Design review of a minibinder against MfnH

The site on MfnH, a protein from Actinomycetes, posed a problem of mixed chemistry. A helical binder had to cover a sheet of aliphatic and aromatic side chains while also accommodating arginines in the strands and polar groups in the bordering loops. Every structure and outcome described here was computed, and none was measured.

Target sequence: MGRSETIRRYYELVDAADYEAMFRIFCDDLIYERAGTEPIEGIVEFRHFYLADRKIRSGRHSLDVLIENGDWVAARGVFTGQLRTGEAVTTRWADFHQFRGEKIWRRYTYFADQSV

Starting binder, 85 residues: MSERARRFLRENPRLQEYFQEARRRLREDPELRENPDLLKLAQMALEAQAQRVAESSDVDPERAFRAFEAGLERVRRAIRRFLRR

This is the structural model for those sequences.
């Protein structure tokens, strides 16, 4: 599976709440840098974020840019959904993903609107 | 950007000016002109730094400016890593 295809799959799995399949996309020693928290280091913290800490109850990622260069894939789009508080949210985001082999090793998320 | 972030920039002219200059520099970057999709991503990441600073609720203009500068450097670094520069 190609790196760009893996990234599209990541967003599909997240939207479907198939988190166990999604975790298999990432290296065990990943680092995820995002707004709203200190960097998330390692798969254990990453699982905890998605299963317990994440503010999103449900939603959909709509991609409008996906580009690949070497071991990097960058994506941007719009997220529409609902927070666990019941609040509706629409926010633009950008992601930079660095691969090691076929798995994501480093990830960086930027929110241009409300951080989620 | 949120209305709060837009108001924050309006109330901090030095920061607003720096933000607009950073936007212009992205549009004028030759490598980004050759990579219009990457330019779209960079522009969004720049807005994200303004949004993040506004969300911090820091009322000290100098601290806000330094935080924004640091955020812009992280965006520039991400772009360089993507382009392998």
């Amino acid at each position: 599976m190609g790196r760009s295809e893996t990234i599209r799959r990541y967003y599909e799995l997240v939207d479907a709440a198939d988190y166990e399949a999604m975790f298999r996309i990432f290296c065990d020693d990943l680092i995820y840098e995002r707004a709203g928290t200190e960097p998330i280091e390692g798969i254990v913290e990453f699982r905890h974020f998605y299963l317990a800490d994440r503010k999103i109850r449900s939603g959909r990622h709509s991609l409008d840019v996906l580009i690949e260069n070497g071991d990097w894939v960058a994506a941007r789009g719009v997220f529409t959904g609902q927070l666990r508080t019941g609040e509706a949210v629409t926010t633009r985001w950008a992601d930079f993903h660095q691969f090691r082999g076929e798995k994501i090793w480093r990830r960086y998320t930027y929110f241009a609107d409300q951080s989620v | 950007m949120s209305e709060r972030a837009r108001r924050f920039l309006r109330e901090n002219p030095r920061l607003q000016e720096y933000f607009q200059e950073a936007r212009r520099r992205l549009r004028e970057d030759p490598e980004l002109r050759e990579n219009p999709d990457l330019l779209k991503l960079a522009q969004m990441a720049l807005e994200a730094q303004a949004q993040r600073v506004a969300e911090s609720s820091d009322v000290d203009p100098e601290r806000a400016f330094r935080a924004f500068e640091a955020g812009l450097e992280r965006v520039r670094r991400a772009i360089r890593r993507f382009l392998r520069r």

In the starting model, the binder's helix 4 ran across the sheet from the target's Val65 and Ile67 to its Ser115. Helix 5 lay alongside, against the target's Trp72, Phe96 and Tyr110. A script chose the edits, and each trial was built on and compared with the best design so far.

Trial 1 put glycine in place of the binder's Ala48, which had rested against the target's Tyr110 and Phe111. With this edit, the binder was expected to bind more tightly, and the glycine was kept. It only grazed those residues, but the binder's Met1 gained a backbone hydrogen bond to the target's Ala112, and its Glu47 and Gln49 made new contacts. Removing the methyl group may have let the helix settle closer.

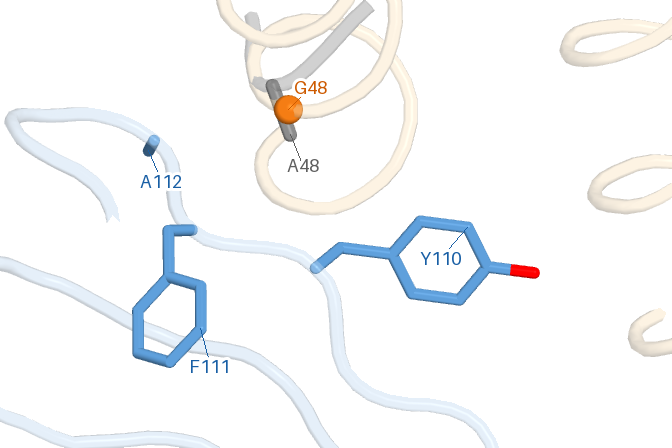
Glycine in place of Ala48 near the target's Tyr110, Phe111 and Ala112, with the old side chain gray, the new one orange and target residues blue. Each close-up shows one of several predicted models, with close polar atoms joined by dashes; only those that persist from model to model count as bonds in the text.

Trial 2 put aspartate in place of both Glu47 and Glu55 of the binder. The first had formed a salt bridge with the target's Arg92, and the second had hydrogen-bonded to its Ser115. The binder was now predicted to bind far less readily, and the pair was dropped. Neither aspartate held a steady contact. Both retained the charge but were one carbon shorter, so reach probably mattered at one or both positions.

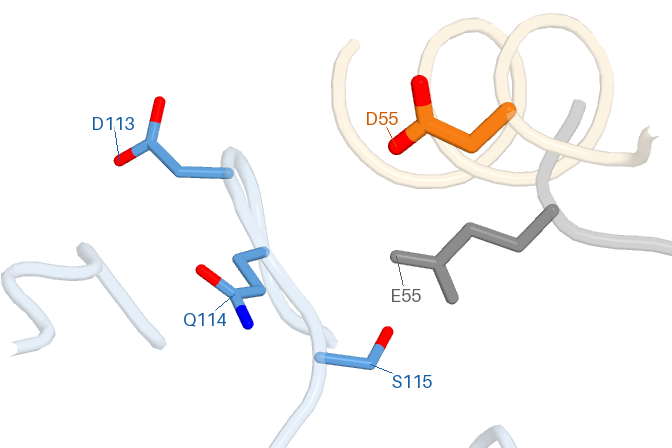
Aspartate in place of Glu55, with the target's Asp113, Gln114 and Ser115.

Trial 3 put alanine in place of the binder's Gly48, which had only brushed the target, and serine in place of Asp60, a loop residue with no stable contact. The computed verdict was neutral for binding, so the best design so far stood. Alanine again met the target's Tyr110 and Phe111, while serine stayed clear. Unless serine offset a loss, glycine's advantage was less secure than trial 1 implied.

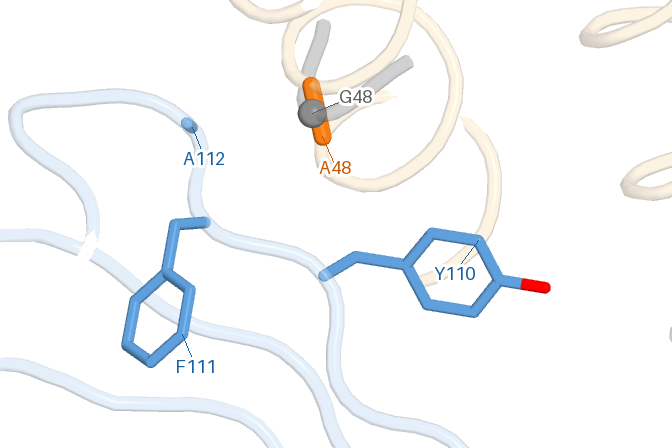
Alanine in place of Gly48, with the target's Tyr110, Phe111 and Ala112.

Trial 4 put leucine in place of the binder's Gln51, which had touched the target's Asp113, and tyrosine in place of Phe82, which had nestled among the target's Ile67, Asn69, Trp72 and Ala74. Once these were in the sequence, predicted affinity was far lower, and both were discarded. The binder could not be placed reliably, leaving no contacts to interpret. A hydroxyl in a snug hydrophobic site or a leucine against a polar loop could each have been responsible.

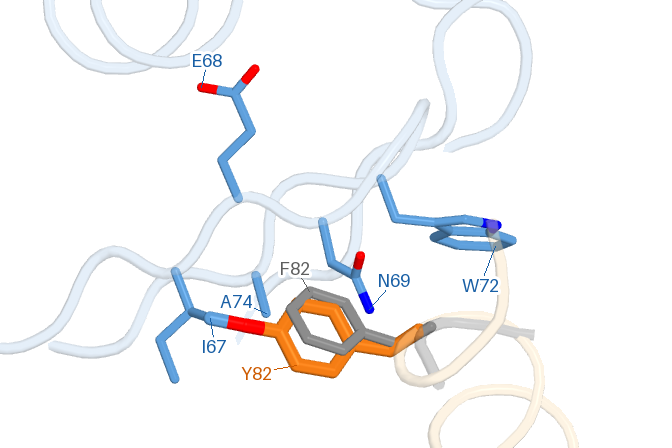
Tyrosine in place of Phe82, with the target's Ile67, Glu68, Asn69, Trp72 and Ala74.

Trial 5 put glutamate in place of the binder's Asp37, which had lain against the target's Val65 and Ile67, and glutamine in place of Arg84, which had paired with its Asp71. After these edits, modelled affinity was lower, and neither was kept. Glutamate held the same contacts, but the salt bridge vanished and the binder's Lys40 and Leu41 each lost a contact. The cost could not be assigned to either edit.

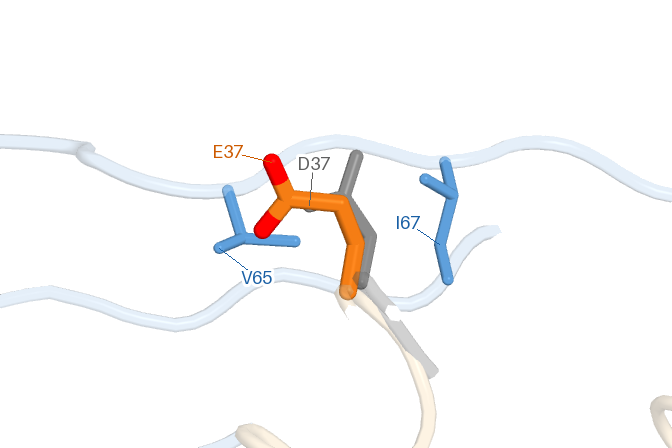
Glutamate in place of Asp37, with the target's Val65 and Ile67.

Trial 6 put valine in place of the binder's Met44, which had spread over the target's Arg76, Arg92, Trp93 and Ala94, and serine in place of Arg84, the partner of the target's Asp71. With these edits, the binder was expected to bind far more tightly, and both were carried forward. Valine kept all those contacts except Arg92, and serine traded the salt bridge for a backbone-mediated hydrogen bond with the target's Asn69. The binder's Ala45 also reached the target's Phe96. A compact side chain may have seated the helix better, though this trial could not separate the edits.

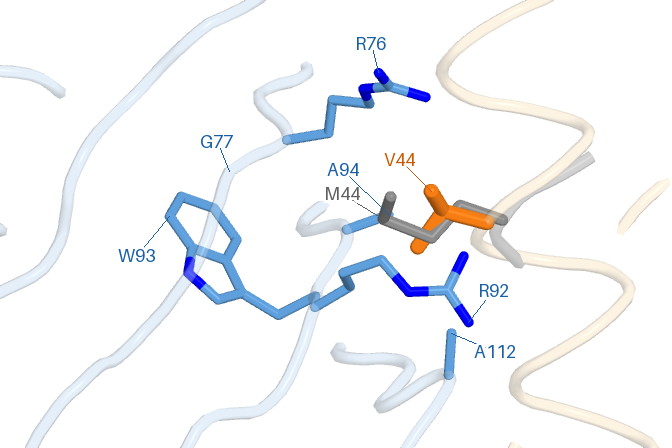
Valine in place of Met44, with the target's Arg76, Arg92, Trp93 and Ala94.

Trial 7 put phenylalanine in place of the binder's Leu38, which had touched the target's Ile67, and glutamine in place of Arg52, which had touched its Ala35. The binder was now predicted to bind far less readily, so both were set aside. The new residues kept those contacts, and the ring also reached the target's Phe96, which the binder's Ala78 and Phe82 lost. Crowding there or the missing positive charge might have explained the fall.

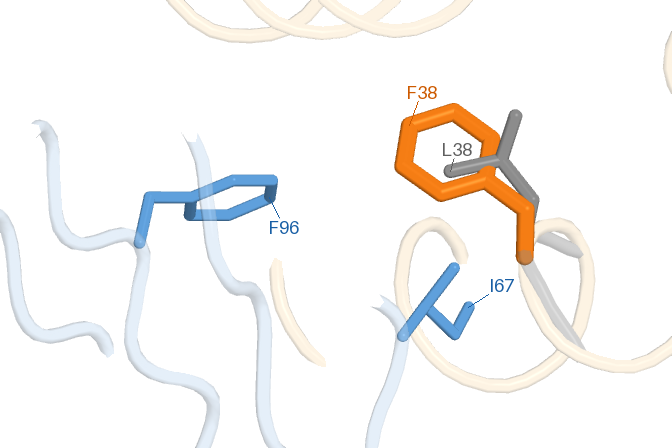
Phenylalanine in place of Leu38, with the target's Ile67 and Phe96.

Trial 8 put leucine in place of the binder's Lys40, which had lain against the target's Val65 and Arg76, with a backbone-mediated hydrogen bond to the latter. The edit was computed to destabilize binding and was rejected. Leucine preserved these interactions, and changes elsewhere were mixed, so the contacts did not explain the result. A polar side chain may simply have suited the arginine's surroundings better.

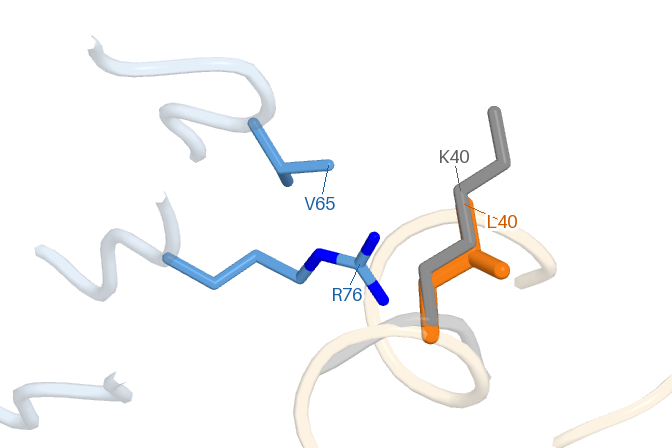
Leucine in place of Lys40, with the target's Val65 and Arg76.

Trial 9 put lysine in place of the binder's Glu55, which had hydrogen-bonded to the backbone and side chain of the target's Ser115. Once lysine was in the sequence, predicted affinity was lower, so glutamate stayed. Lysine lost both bonds and only skimmed the target's Gln114. Together with trial 2, this suggested a need for a hydrogen-bond acceptor with sufficient reach.

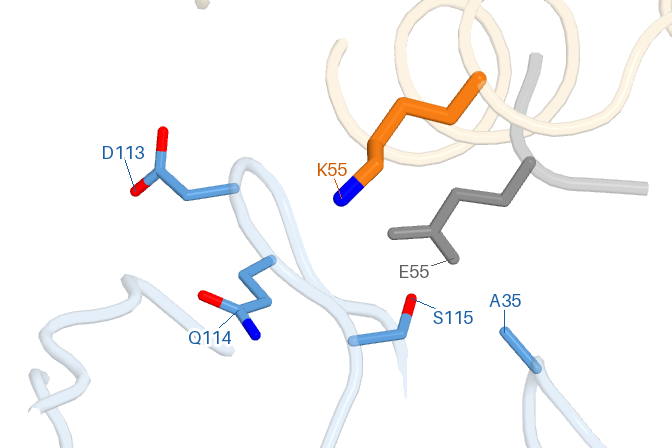
Lysine in place of Glu55, with the target's Ala35, Asp113, Gln114 and Ser115.

Trial 10 again put leucine in place of the binder's Lys40, beside the target's Val65 and Arg76, and added tryptophan in place of Val75, which had touched the target's Tyr110. After these edits, modelled affinity was far lower, and neither survived. Leucine now touched only Arg76, and tryptophan found no partner beyond Tyr110. The fall exceeded that with leucine alone, hinting that the indole was too bulky.

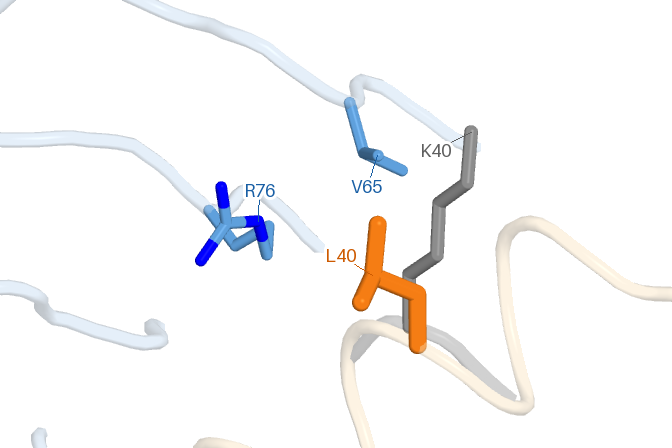
Leucine in place of Lys40, with the target's Val65 and Arg76.

Trial 11 put glycine in place of the binder's Ser2, which had grazed the target's Asp113, and tyrosine in place of Asp37, which had touched its Val65. With these edits, the binder was expected to bind less tightly, and they were dropped. Tyrosine added the target's Ile67, while glycine took over the hydrogen bonds that the binder's Met1 had made to the target's Ala112 and Asp113. The contacts gave no clear reason for the decline.

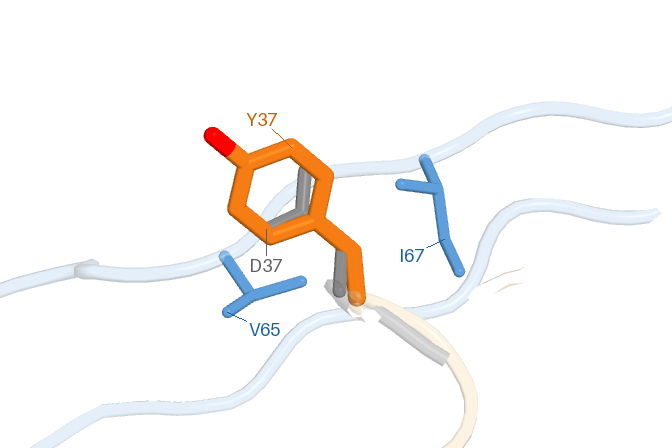
Tyrosine in place of Asp37, with the target's Val65 and Ile67.

Trial 12 put arginine in place of the binder's Ser84, which had been hydrogen-bonded to the target's Asn69. The binder was predicted to bind about as before, and serine was retained. Arginine made no lasting contact, not even its former salt bridge. Since undoing this half of trial 6 cost essentially nothing, that gain most likely came from the binder's Val44.

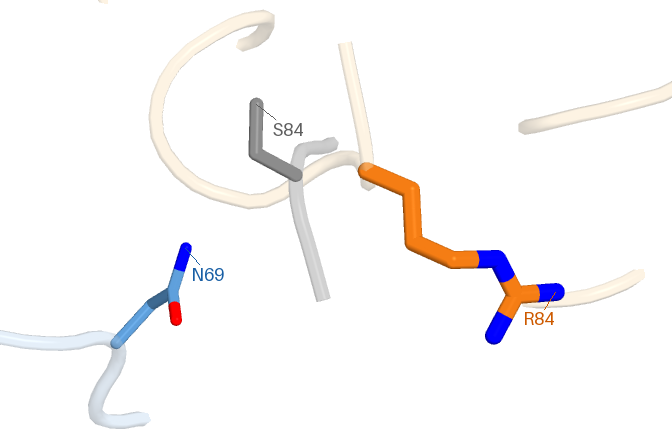
Arginine in place of Ser84, with the target's Asn69.

Trial 13 put glycine in place of the binder's Glu47, the salt-bridge partner of the target's Arg92, and tyrosine in place of Arg74, which had lightly touched the target's Glu33 and Tyr110. The pair was computed to be strongly destabilizing for binding and was rejected. Tyrosine settled against Tyr110, but the salt bridge disappeared. As in trial 2, its loss accompanied a large decline, although a second edit again clouded the inference.

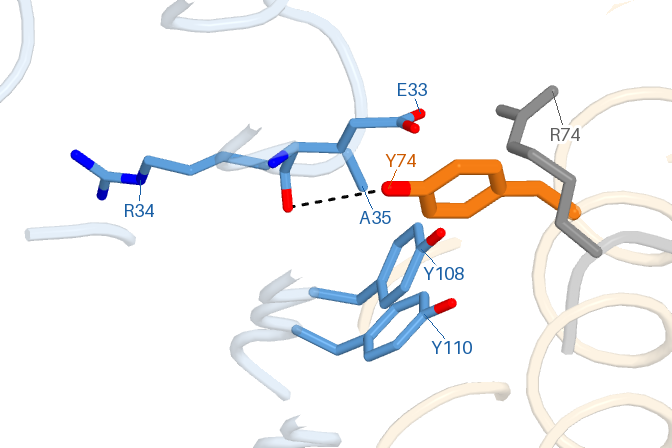
Tyrosine in place of Arg74, with the target's Glu33, Arg34, Ala35, Tyr108 and Tyr110.

Trial 14 put histidine in place of the binder's Ser2, which had made only glancing contact with the target's Asp113. Once histidine was in the sequence, predicted affinity was lower, so serine stayed. The ring lay against the target's Asp113 and Gln114, but the binder's Met1 lost its backbone bond to the target's Ala112. As in trial 11, the edit may have disturbed how the chain's first residues met this loop.

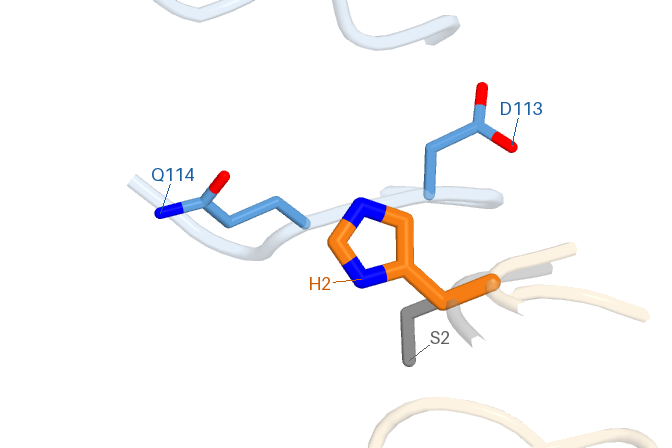
Histidine in place of Ser2, with the target's Asp113 and Gln114.

Trial 15 put glycine in place of the binder's Asp37, next to the target's Val65, and arginine in place of Gln51, next to its Ala112 and Asp113. After these edits, modelled affinity was lower, and both were discarded. Glycine made little contact. Arginine hydrogen-bonded to the target's backbone from Phe111 to Asp113 and to Ser115, but the binder's Met1 and Glu55 each lost a bond to that loop. Arginine may have competed with them, or glycine may have loosened the helix.

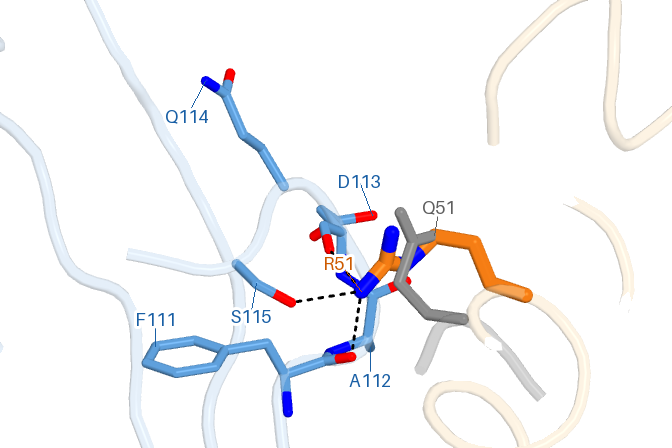
Arginine in place of Gln51, with the target's loop region from Phe111 to Ser115.

Trial 16 put glutamate in place of the binder's Lys40, beside the target's Val65 and Arg76, and leucine in place of Val75, against its Tyr110. With these edits, the binder was expected to bind more tightly, and both were adopted. Glutamate formed a salt bridge with Arg76, where like charges had been neighbours, and leucine spanned the target's Phe96 and Tyr110. Either change could plausibly have helped.

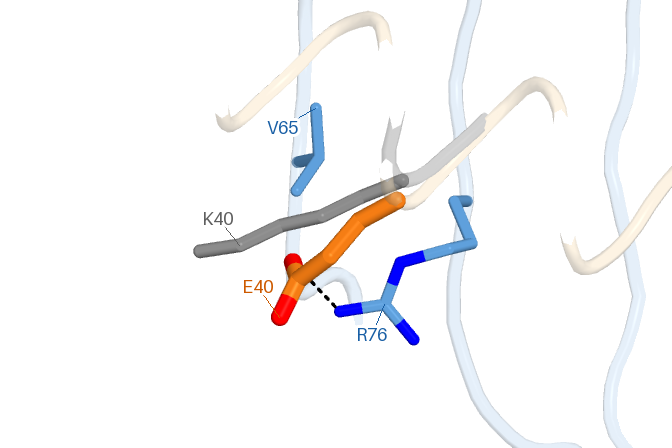
Glutamate in place of Lys40, with the target's Val65 and Arg76.

Trial 17 put isoleucine in place of the binder's Ala78, which had touched the target's Phe96, and methionine in place of Arg81, which had rested on its Trp72 and hydrogen-bonded to Asn69. The binder was now predicted to bind more readily, and both edits were carried forward. Isoleucine reached the target's Trp72, Phe96 and Tyr108, while methionine kept the Trp72 contact without the hydrogen bond. The pair probably gave this aromatic patch better hydrophobic cover.

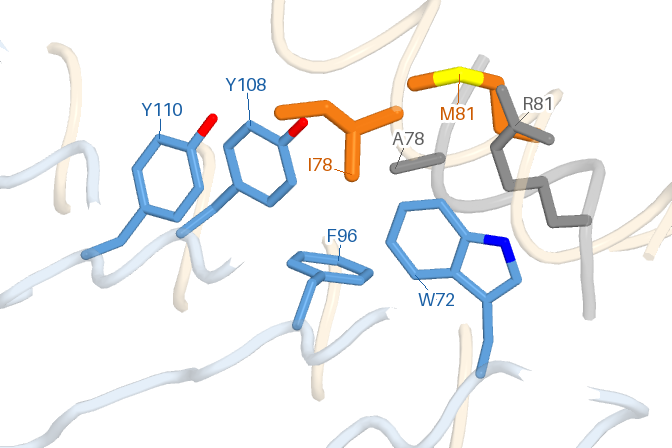
Isoleucine in place of Ala78 and methionine in place of Arg81, with the target's Trp72, Phe96, Tyr108 and Tyr110.

Trial 18 put alanine in place of the binder's Asp37, which had touched the target's Val65 and Ile67, and phenylalanine in place of Leu38, also on Ile67. The computed verdict was neutral for binding, and the best design so far stood. Alanine's contacts were faint, and phenylalanine reached the target's Phe96 as the binder's Ile79 lost it. Tolerance of the ring cast suspicion on the loss of the binder's Arg52 in trial 7, although the surrounding sequence had since changed.

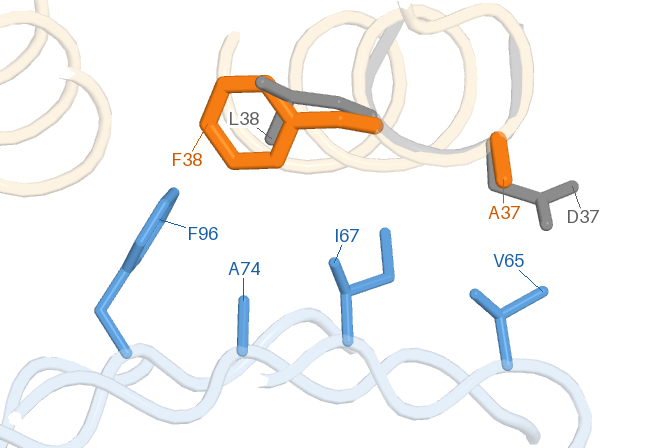
Phenylalanine in place of Leu38 and alanine in place of Asp37, with the target's Val65, Ile67, Ala74 and Phe96.

Trial 19 put lysine in place of the binder's Leu41, which had covered the target's Ala74, Ala75, Arg76, Ala94 and Phe96, and arginine in place of Gln51, which had hydrogen-bonded to the backbone of its Asp113. Once these were in the sequence, predicted affinity was far lower, and neither was kept. Lysine left Ala94 and Phe96 and bonded to the backbone of the target's Val65. Arginine kept the Asp113 bond, but the binder's Met1 and Glu55 again lost bonds to the loop. Placing a charge on the hydrophobic floor was probably costly, though arginine may have shared the blame.

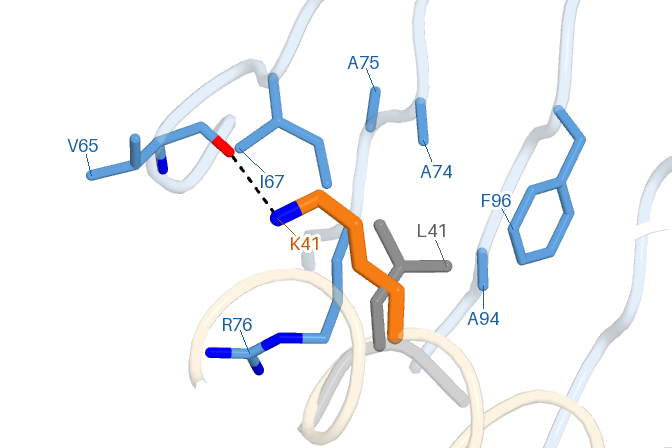
Lysine in place of Leu41, with the target's Val65, Ile67, Ala74, Ala75, Arg76, Ala94 and Phe96.

The best design overall came from trial 17 and carried Glu40, Val44, Gly48, Leu75, Ile78, Met81 and Ser84. Its interface was modelled with confidence, and it was predicted to bind far better than the starting design.

Final binder: MSERARRFLRENPRLQEYFQEARRRLREDPELRENPDLLELAQVALEGQAQRVAESSDVDPERAFRAFEAGLERLRRIIRMFLSR

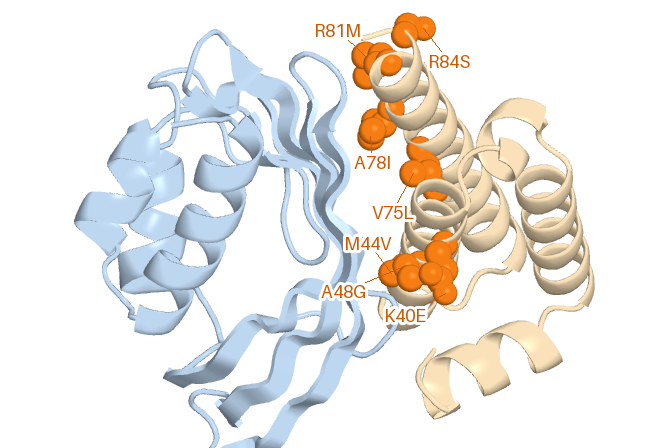
The final complex, with the target pale blue, the binder pale orange and side chains that differ from the start as orange spheres.

The predictions favored a hydrophobic centre built from moderately sized side chains. The binder's Leu41 and compact Val44 covered the floor around the target's Ala94, and Val44 was the best-supported improvement. The binder's Leu75, Ile78 and Met81, each introduced in a paired edit, joined Phe82 over the aromatic patch formed by the target's Trp72, Phe96, Tyr108 and Tyr110. Glycine or alanine served at binder position 48, and position 84 accepted serine or arginine.

Around that centre, the predictions favored polar side chains long enough to reach their partners. These were the binder's Glu40 and Glu47 for the target's Arg76 and Arg92, Gln51 and Glu55 for the loop from Ala112 to Ser115, and possibly Arg52 near the target's Ala35. Leucine at binder position 40, lysine at 55 and histidine at 2 were each unfavorable alone. Paired edits also argued, less firmly, against shortening Glu47 or Glu55 and against lysine at 41, arginine or leucine at 51, tryptophan at 75 and tyrosine at 82. Extra contacts were no assurance of better predicted binding, particularly when they displaced existing hydrogen bonds to the target's loop.